Interviewer: The surface in question is a helix and its neighbouring strands on acylphosphatase from Candidatus Micrarchaeota, where aromatic side chains lie among charged ones.

The target sequence is: MVFAIHIQVFGAVQGVFFRANTQAMASKLNLVGWVTNKKDGSVEILAEGSRSSLEKLLEWCYHGPENAHVKELEFAWVEPKNNSKEFSVIR

The starting 64-residue minibinder is: QRLYLRIRFRVDDASVDEALDELRSIARRAPLPPDQVESAREEILARASRPGTPSYISLEFATR

Here is the predicted structure of the unmutated complex.
């Protein structure tokens, strides 16, 4: 069954390869969706796939890549849109 | 350092049981203070019973 999660990551999280590492992690987990930098300095993620893979992605987001400093994480389980074929970095 | 979680719950007449199940699931997987979990449960129930309740509410937790 397909699930979806929306995540927003706050802290020192841009300019530290957060998006590239999210894409690599999501691809390894067979997740589809996207990651983007927001104007407020946060990173926004939408991911769809198995519940267990999404939970692993969420837990990784607690810390992010080595040089990130995650201060706050916002997330919600949302309705899957089922219209993505890969996990992409978007603008 | 302390991590703050802000979690959006879908809360309406049709989804209140699902929101409570999600809260229990999160509490098993993250070290949330029990008093914050109980306060969140009370807020979910209170918001679900109000006319015009928004589709999501945001609740904040400190993970220690």
């Amino acid at each position: 069954m397909v699930f979806a999660i929306h995540i927003q990551v706050f802290g020192a999280v841009q300019g530290v390869f957060f998006r590239a590492n999210t894409q690599a992690m999501a691809s390894k987990l067979n997740l589809v969706g996207w990651v983007t930098n927001k104007k407020d300095g946060s990173v926004e993620i939408l991911a769809e796939g198995s519940r267990s893979s999404l939970e692993k992605l969420l837990e990784w987001c607690y810390h992010g890549p080595e040089n990130a400093h995650v201060k706050e994480l916002e997330f919600a389980w949302v309705e899957p849109k089922n219209n993505s074929k890969e996990f992409s970095v978007i603008r | 350092q302390r991590l703050y979680l802000r979690i959006r719950f879908r809360v309406d007449d049709a989804s209140v049981d699902e929101a409570l199940d999600e809260l229990r699931s999160i509490a098993r997987r993250a070290p949330l203070p029990p008093d914050q979990v109980e306060s969140a449960r009370e807020e979910i129930l209170a918001r679900a019973s109000r006319p015009g309740t928004p589709s999501y509410i945001s609740l904040e937790f400190a993970t220690r």

How do they fit together?

Designer: All structures and outcomes here are a model's computed best guesses, not measurements. The starting binder, our first baseline, has no reliable placement on the target.

Interviewer: Is the binder mutation L5W an upgrade?

Designer: No, a predicted downgrade. It puts a much bulkier side chain on the binder's first strand, but neither version docks convincingly, so no contact explains the loss.

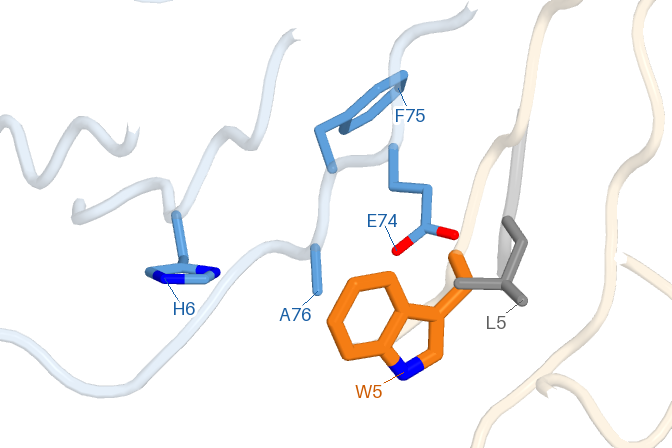
L5W is shown with the old binder overlaid on the new pose, the old side chain gray, the new orange, and target H6, E74, F75 and A76 blue. These views use one predicted model apiece and draw its polar contacts as dashes; only those that persist from model to model count as bonds in the text.

Interviewer: I'm tempted to drop R6Q. Would that mean missing a better binder?

Designer: No, drop it; predicted binding declines. Glutamine keeps this first-strand position polar but removes its positive charge, and the placement stays uncertain.

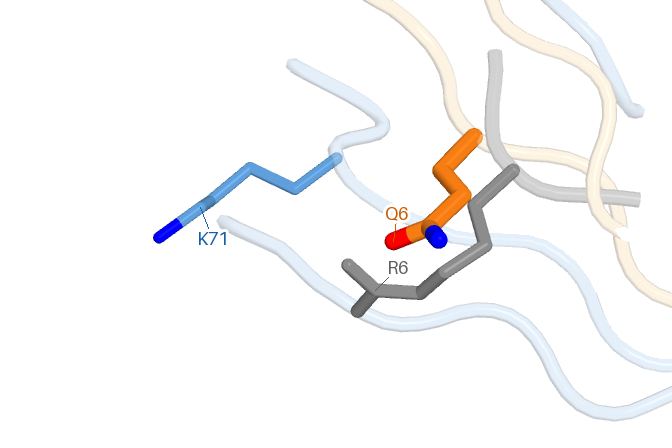
R6Q appears near target K71, with the old binder overlaid on the new pose.

Interviewer: Say what R8H+S25E does to the interaction.

Designer: It loosens the modelled interaction. The first strand loses an arginine and the first helix gains an acid. A more negative binder might suit this glutamate-rich surface poorly, but neither mutation can be blamed alone.

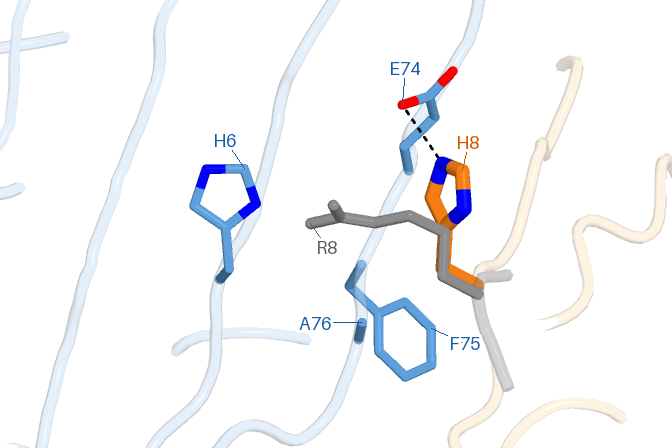
R8H is shown with target H6, E74, F75 and A76.

Interviewer: Is Y56L favourable or unfavourable for binding?

Designer: Unfavourable, by prediction. The binder's second strand trades an aromatic ring and hydroxyl for a branched hydrocarbon. Without a dependable pose, the cause is unclear.

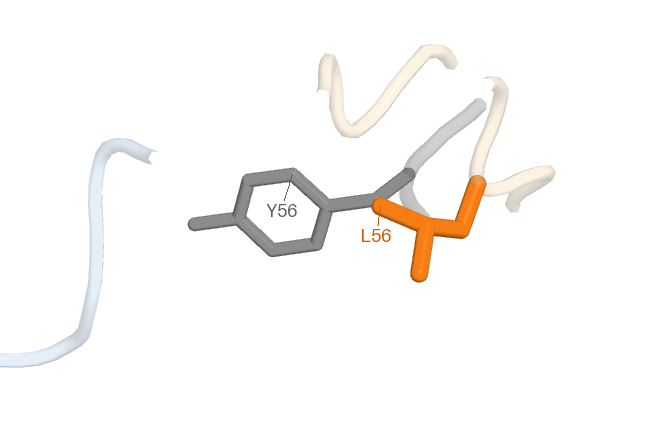
Y56L is shown with the old binder overlaid on the new pose and no target residue close enough to draw.

Interviewer: Characterise the binding outcome of Q1Y+R29N.

Designer: Impaired binding is expected. The binder's opening loop gains a ring, while its first helix swaps a long cation for a short amide. Docking remains unresolved, and the two effects cannot be separated.

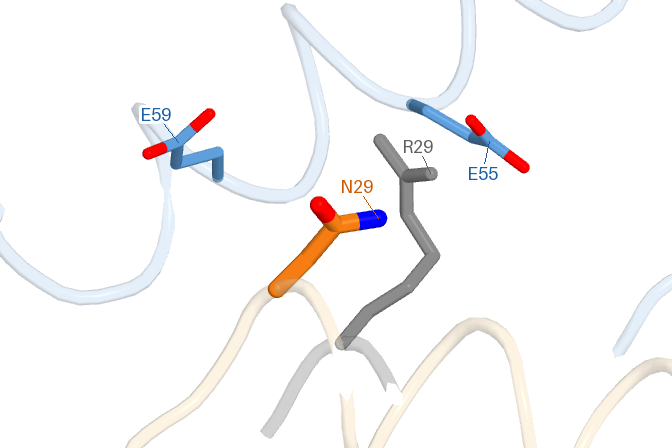
R29N appears with target E55 and E59.

Interviewer: Is L5F an upgrade?

Designer: No, a computed downgrade, again without a settled pose. Phenylalanine keeps this strand position hydrophobic, so leucine's size or shape may matter.

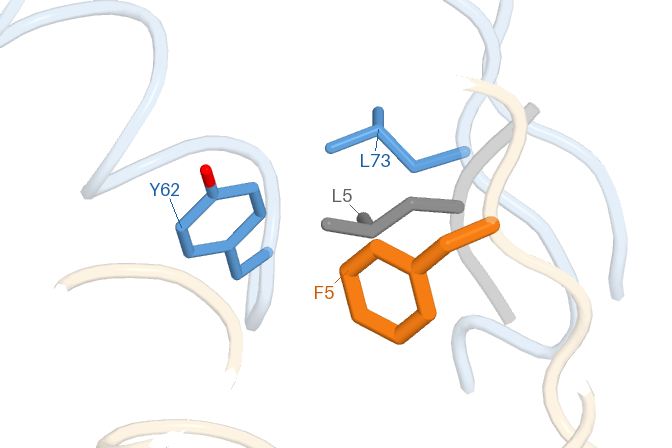
L5F is shown with target Y62 and L73.

Interviewer: Would dropping R6M mean missing a better binder?

Designer: No, expected binding declines. Methionine keeps much of arginine's reach but, like glutamine, lacks its charge. That suggests charge matters on this part of the strand, though there are no trustworthy contacts to check.

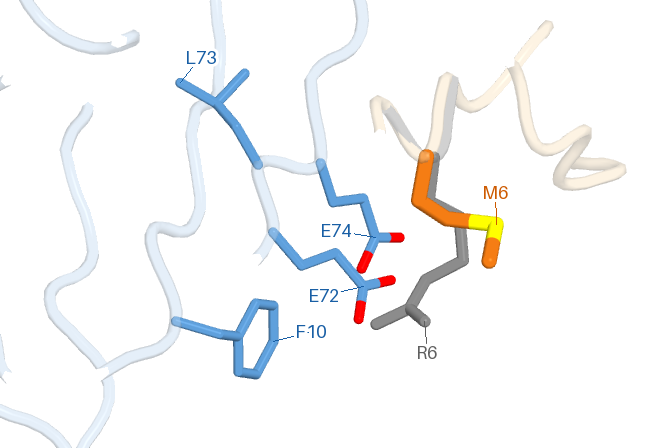
R6M appears with target F10, E72, L73 and E74.

Interviewer: What does R8M do to the interaction?

Designer: It loosens it in the prediction. This strand side chain stays long and flexible but can no longer form salt bridges, and the binder finds no definite site.

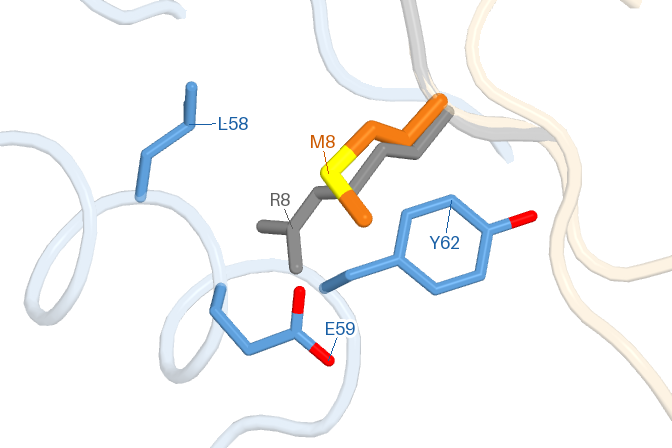
R8M appears with target L58, E59 and Y62, with the old binder overlaid on the new pose.

Interviewer: State whether L5Y+E22Q is favourable or unfavourable.

Designer: Unfavourable, as modelled, with docking still uncertain. Another aromatic replaces binder L5, echoing the earlier rounds, but the first helix also loses a negative charge, so tyrosine may not be responsible.

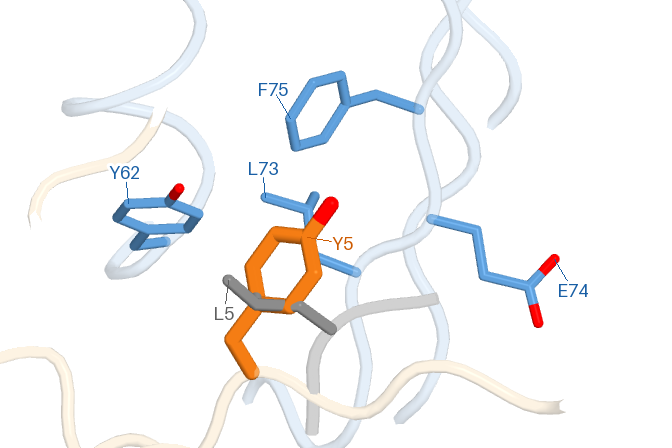
L5Y is shown with target Y62, L73, E74 and F75.

Interviewer: Characterise the outcome of R8V.

Designer: Impaired predicted binding. Valine generally suits strands, but that apparently does not make up for removing arginine. No reliable contacts show why.

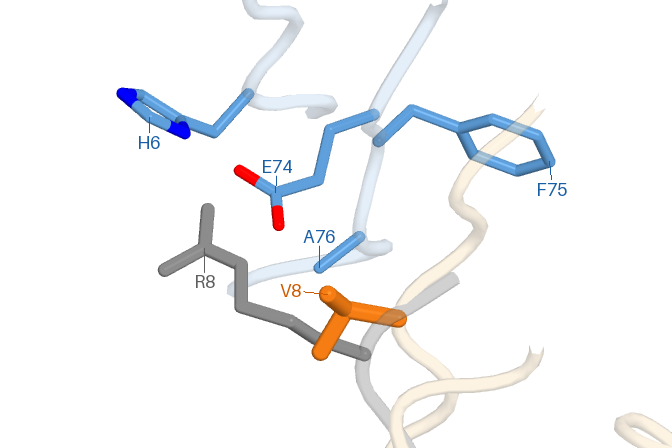
R8V appears with target H6, E74, F75 and A76.

Interviewer: Is L3A an upgrade?

Designer: No, a modelled downgrade. Trimming leucine to a methyl group removes hydrophobic surface from the loop before the first strand, and the binder remains unplaced.

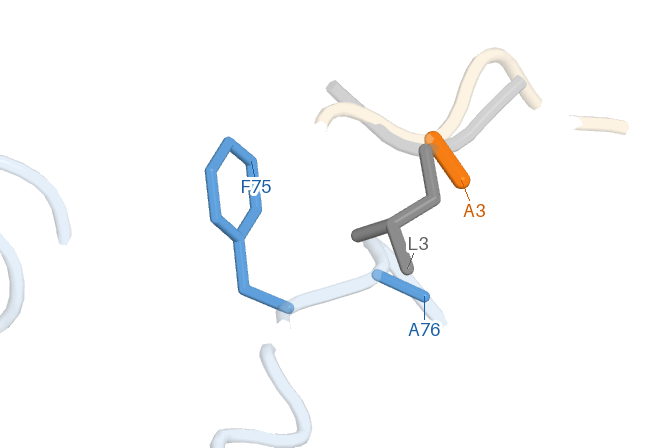
L3A appears with target F75 and A76, with the old binder overlaid on the new pose.

Interviewer: If I drop R10K, do I miss a better binder?

Designer: No, it is predicted to bind about the same. Lysine preserves the positive charge at this first-strand position and does nothing to settle the pose. The baseline keeps arginine.

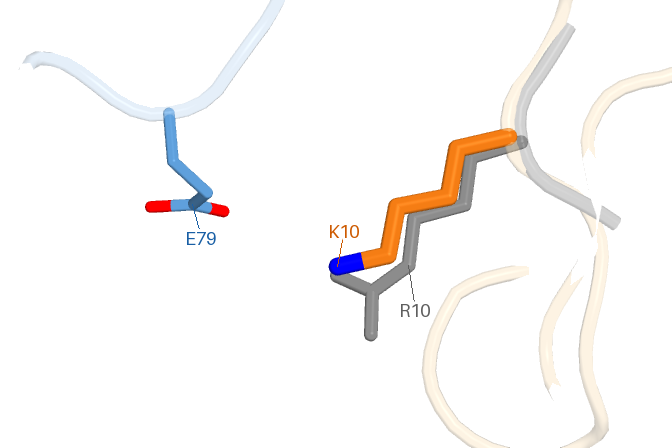
R10K is shown with target E79.

Interviewer: Say what R8Q does to the interaction.

Designer: Nothing notable; the computed interaction holds, still poorly defined, and R8 stays. Neutral glutamine is tolerated where methionine and valine are not, so a long polar side chain may matter more here than charge.

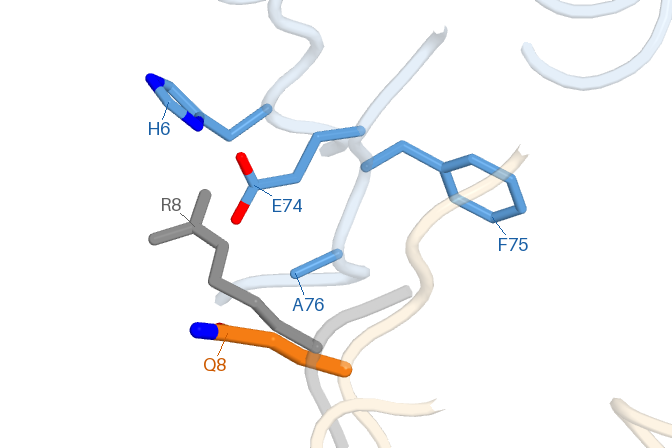
R8Q appears with target H6, E74, F75 and A76.

Interviewer: Is L3F favourable or unfavourable?

Designer: Unfavourable in the prediction. A ring in this loop yields no convincing placement, just as the smaller alanine yields none. The starting sequence remains the baseline.

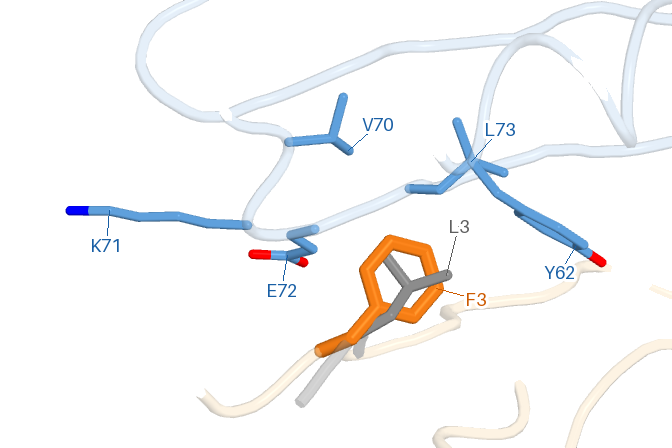
L3F is shown with target Y62, V70, K71, E72 and L73.

Interviewer: Characterise the binding outcome of L3P.

Designer: Greatly improved predicted binding, and it becomes the baseline. The binder now takes a defined pose, yet its P3 makes no lasting contact with the target, so direct contacts do not explain the gain. Proline restricts the backbone in a way leucine, alanine and phenylalanine cannot, and it may steady the entry into the first strand.

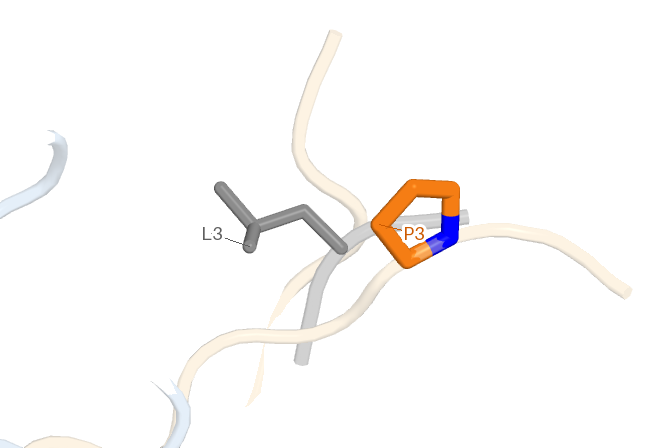
L3P is shown with the old binder overlaid on the new pose and no target residue close enough to draw.

Interviewer: On that baseline, is E22S+S25R an upgrade?

Designer: Yes, a large predicted upgrade, and both mutations carry forward. They sit in the binder's first helix. Beforehand, E22 forms a salt bridge with target R51, rests against F75 and hydrogen-bonds to W77. Serine gives up the salt bridge, keeps the other contacts, and adds hydrogen bonding to target E55, partly through backbone.

Binder S25 only grazes target E55, whereas arginine lies along it and forms salt bridges with E55 and E59. Elsewhere, binder E18 settles against target F3, R51 and W77, while binder I26 loses contact with target F75. Plausibly, removing an acid and adding a long cation suits the acidic target helix, but neither mutation earns the credit alone.

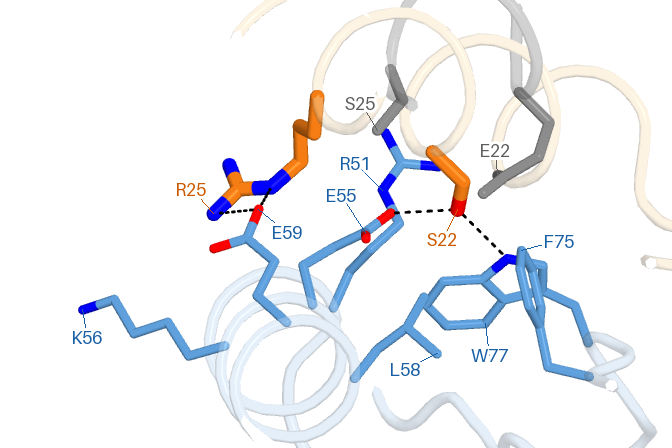
E22S+S25R is shown with target R51, E55, K56, L58, E59, F75 and W77.

Interviewer: I'm tempted to drop R50E. Would I miss a better binder?

Designer: Yes, keep it; it is predicted to bind better and joins the baseline. Neither arginine nor glutamate at this binder loop position touches the target consistently. The charge reversal may act through the binder's own fold, but the contacts offer no explanation.

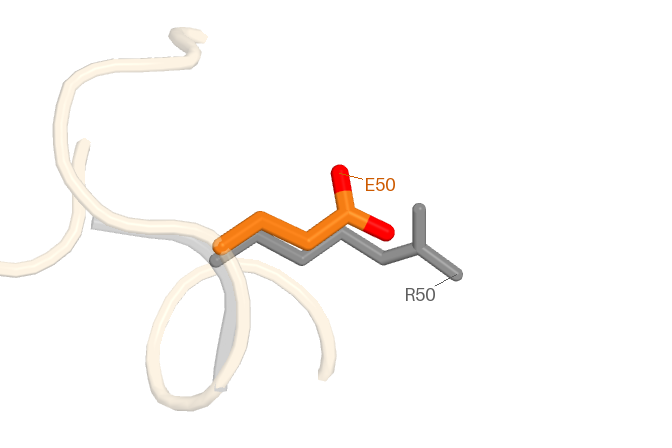
R50E is shown with no target residue close enough to draw.

Interviewer: Which design comes out best overall?

Designer: The one carrying L3P+E22S+S25R+R50E, which has a confidently modelled interface and far better predicted binding than the start.

Its sequence is: QRPYLRIRFRVDDASVDEALDSLRRIARRAPLPPDQVESAREEILARASEPGTPSYISLEFATR

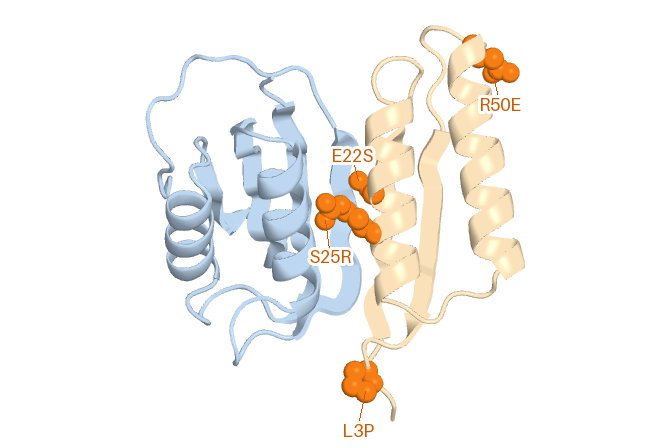
The whole final complex shows the target in pale blue and the binder in pale orange, with side chains that differ from the start as orange spheres.

Interviewer: So what does this target want from a binder?

Designer: The predictions favour a strand and a helix working together. The backbone of binder R6, R8 and R10 hydrogen-bonds to that of target K71, L73 and F75, extending the sheet. Hydrophobic side chains alternate with those arginines: binder L5 and I7 meet target Y62, while binder I7 and F9 meet target F75. On the strand's other face, binder R6 forms a salt bridge with target E72, and binder R8 with target E72 and E74.

On the helix, they favour a small hydrogen-bonding residue at 22, beside target E55 and W77, together with arginine at 25. Binder R25 and R29 both pair with target E59, and R29 also leans on target Y62. The binder's acids belong near target R51, where E18 packs and D21 forms a salt bridge. Away from the interface, proline at 3 and glutamate at 50 are preferred.

The predictions discourage aromatics at binder position 5, loss of charge at 6 and hydrophobic replacements at 8. Those warnings are tentative, because they come from rounds without a reliable pose.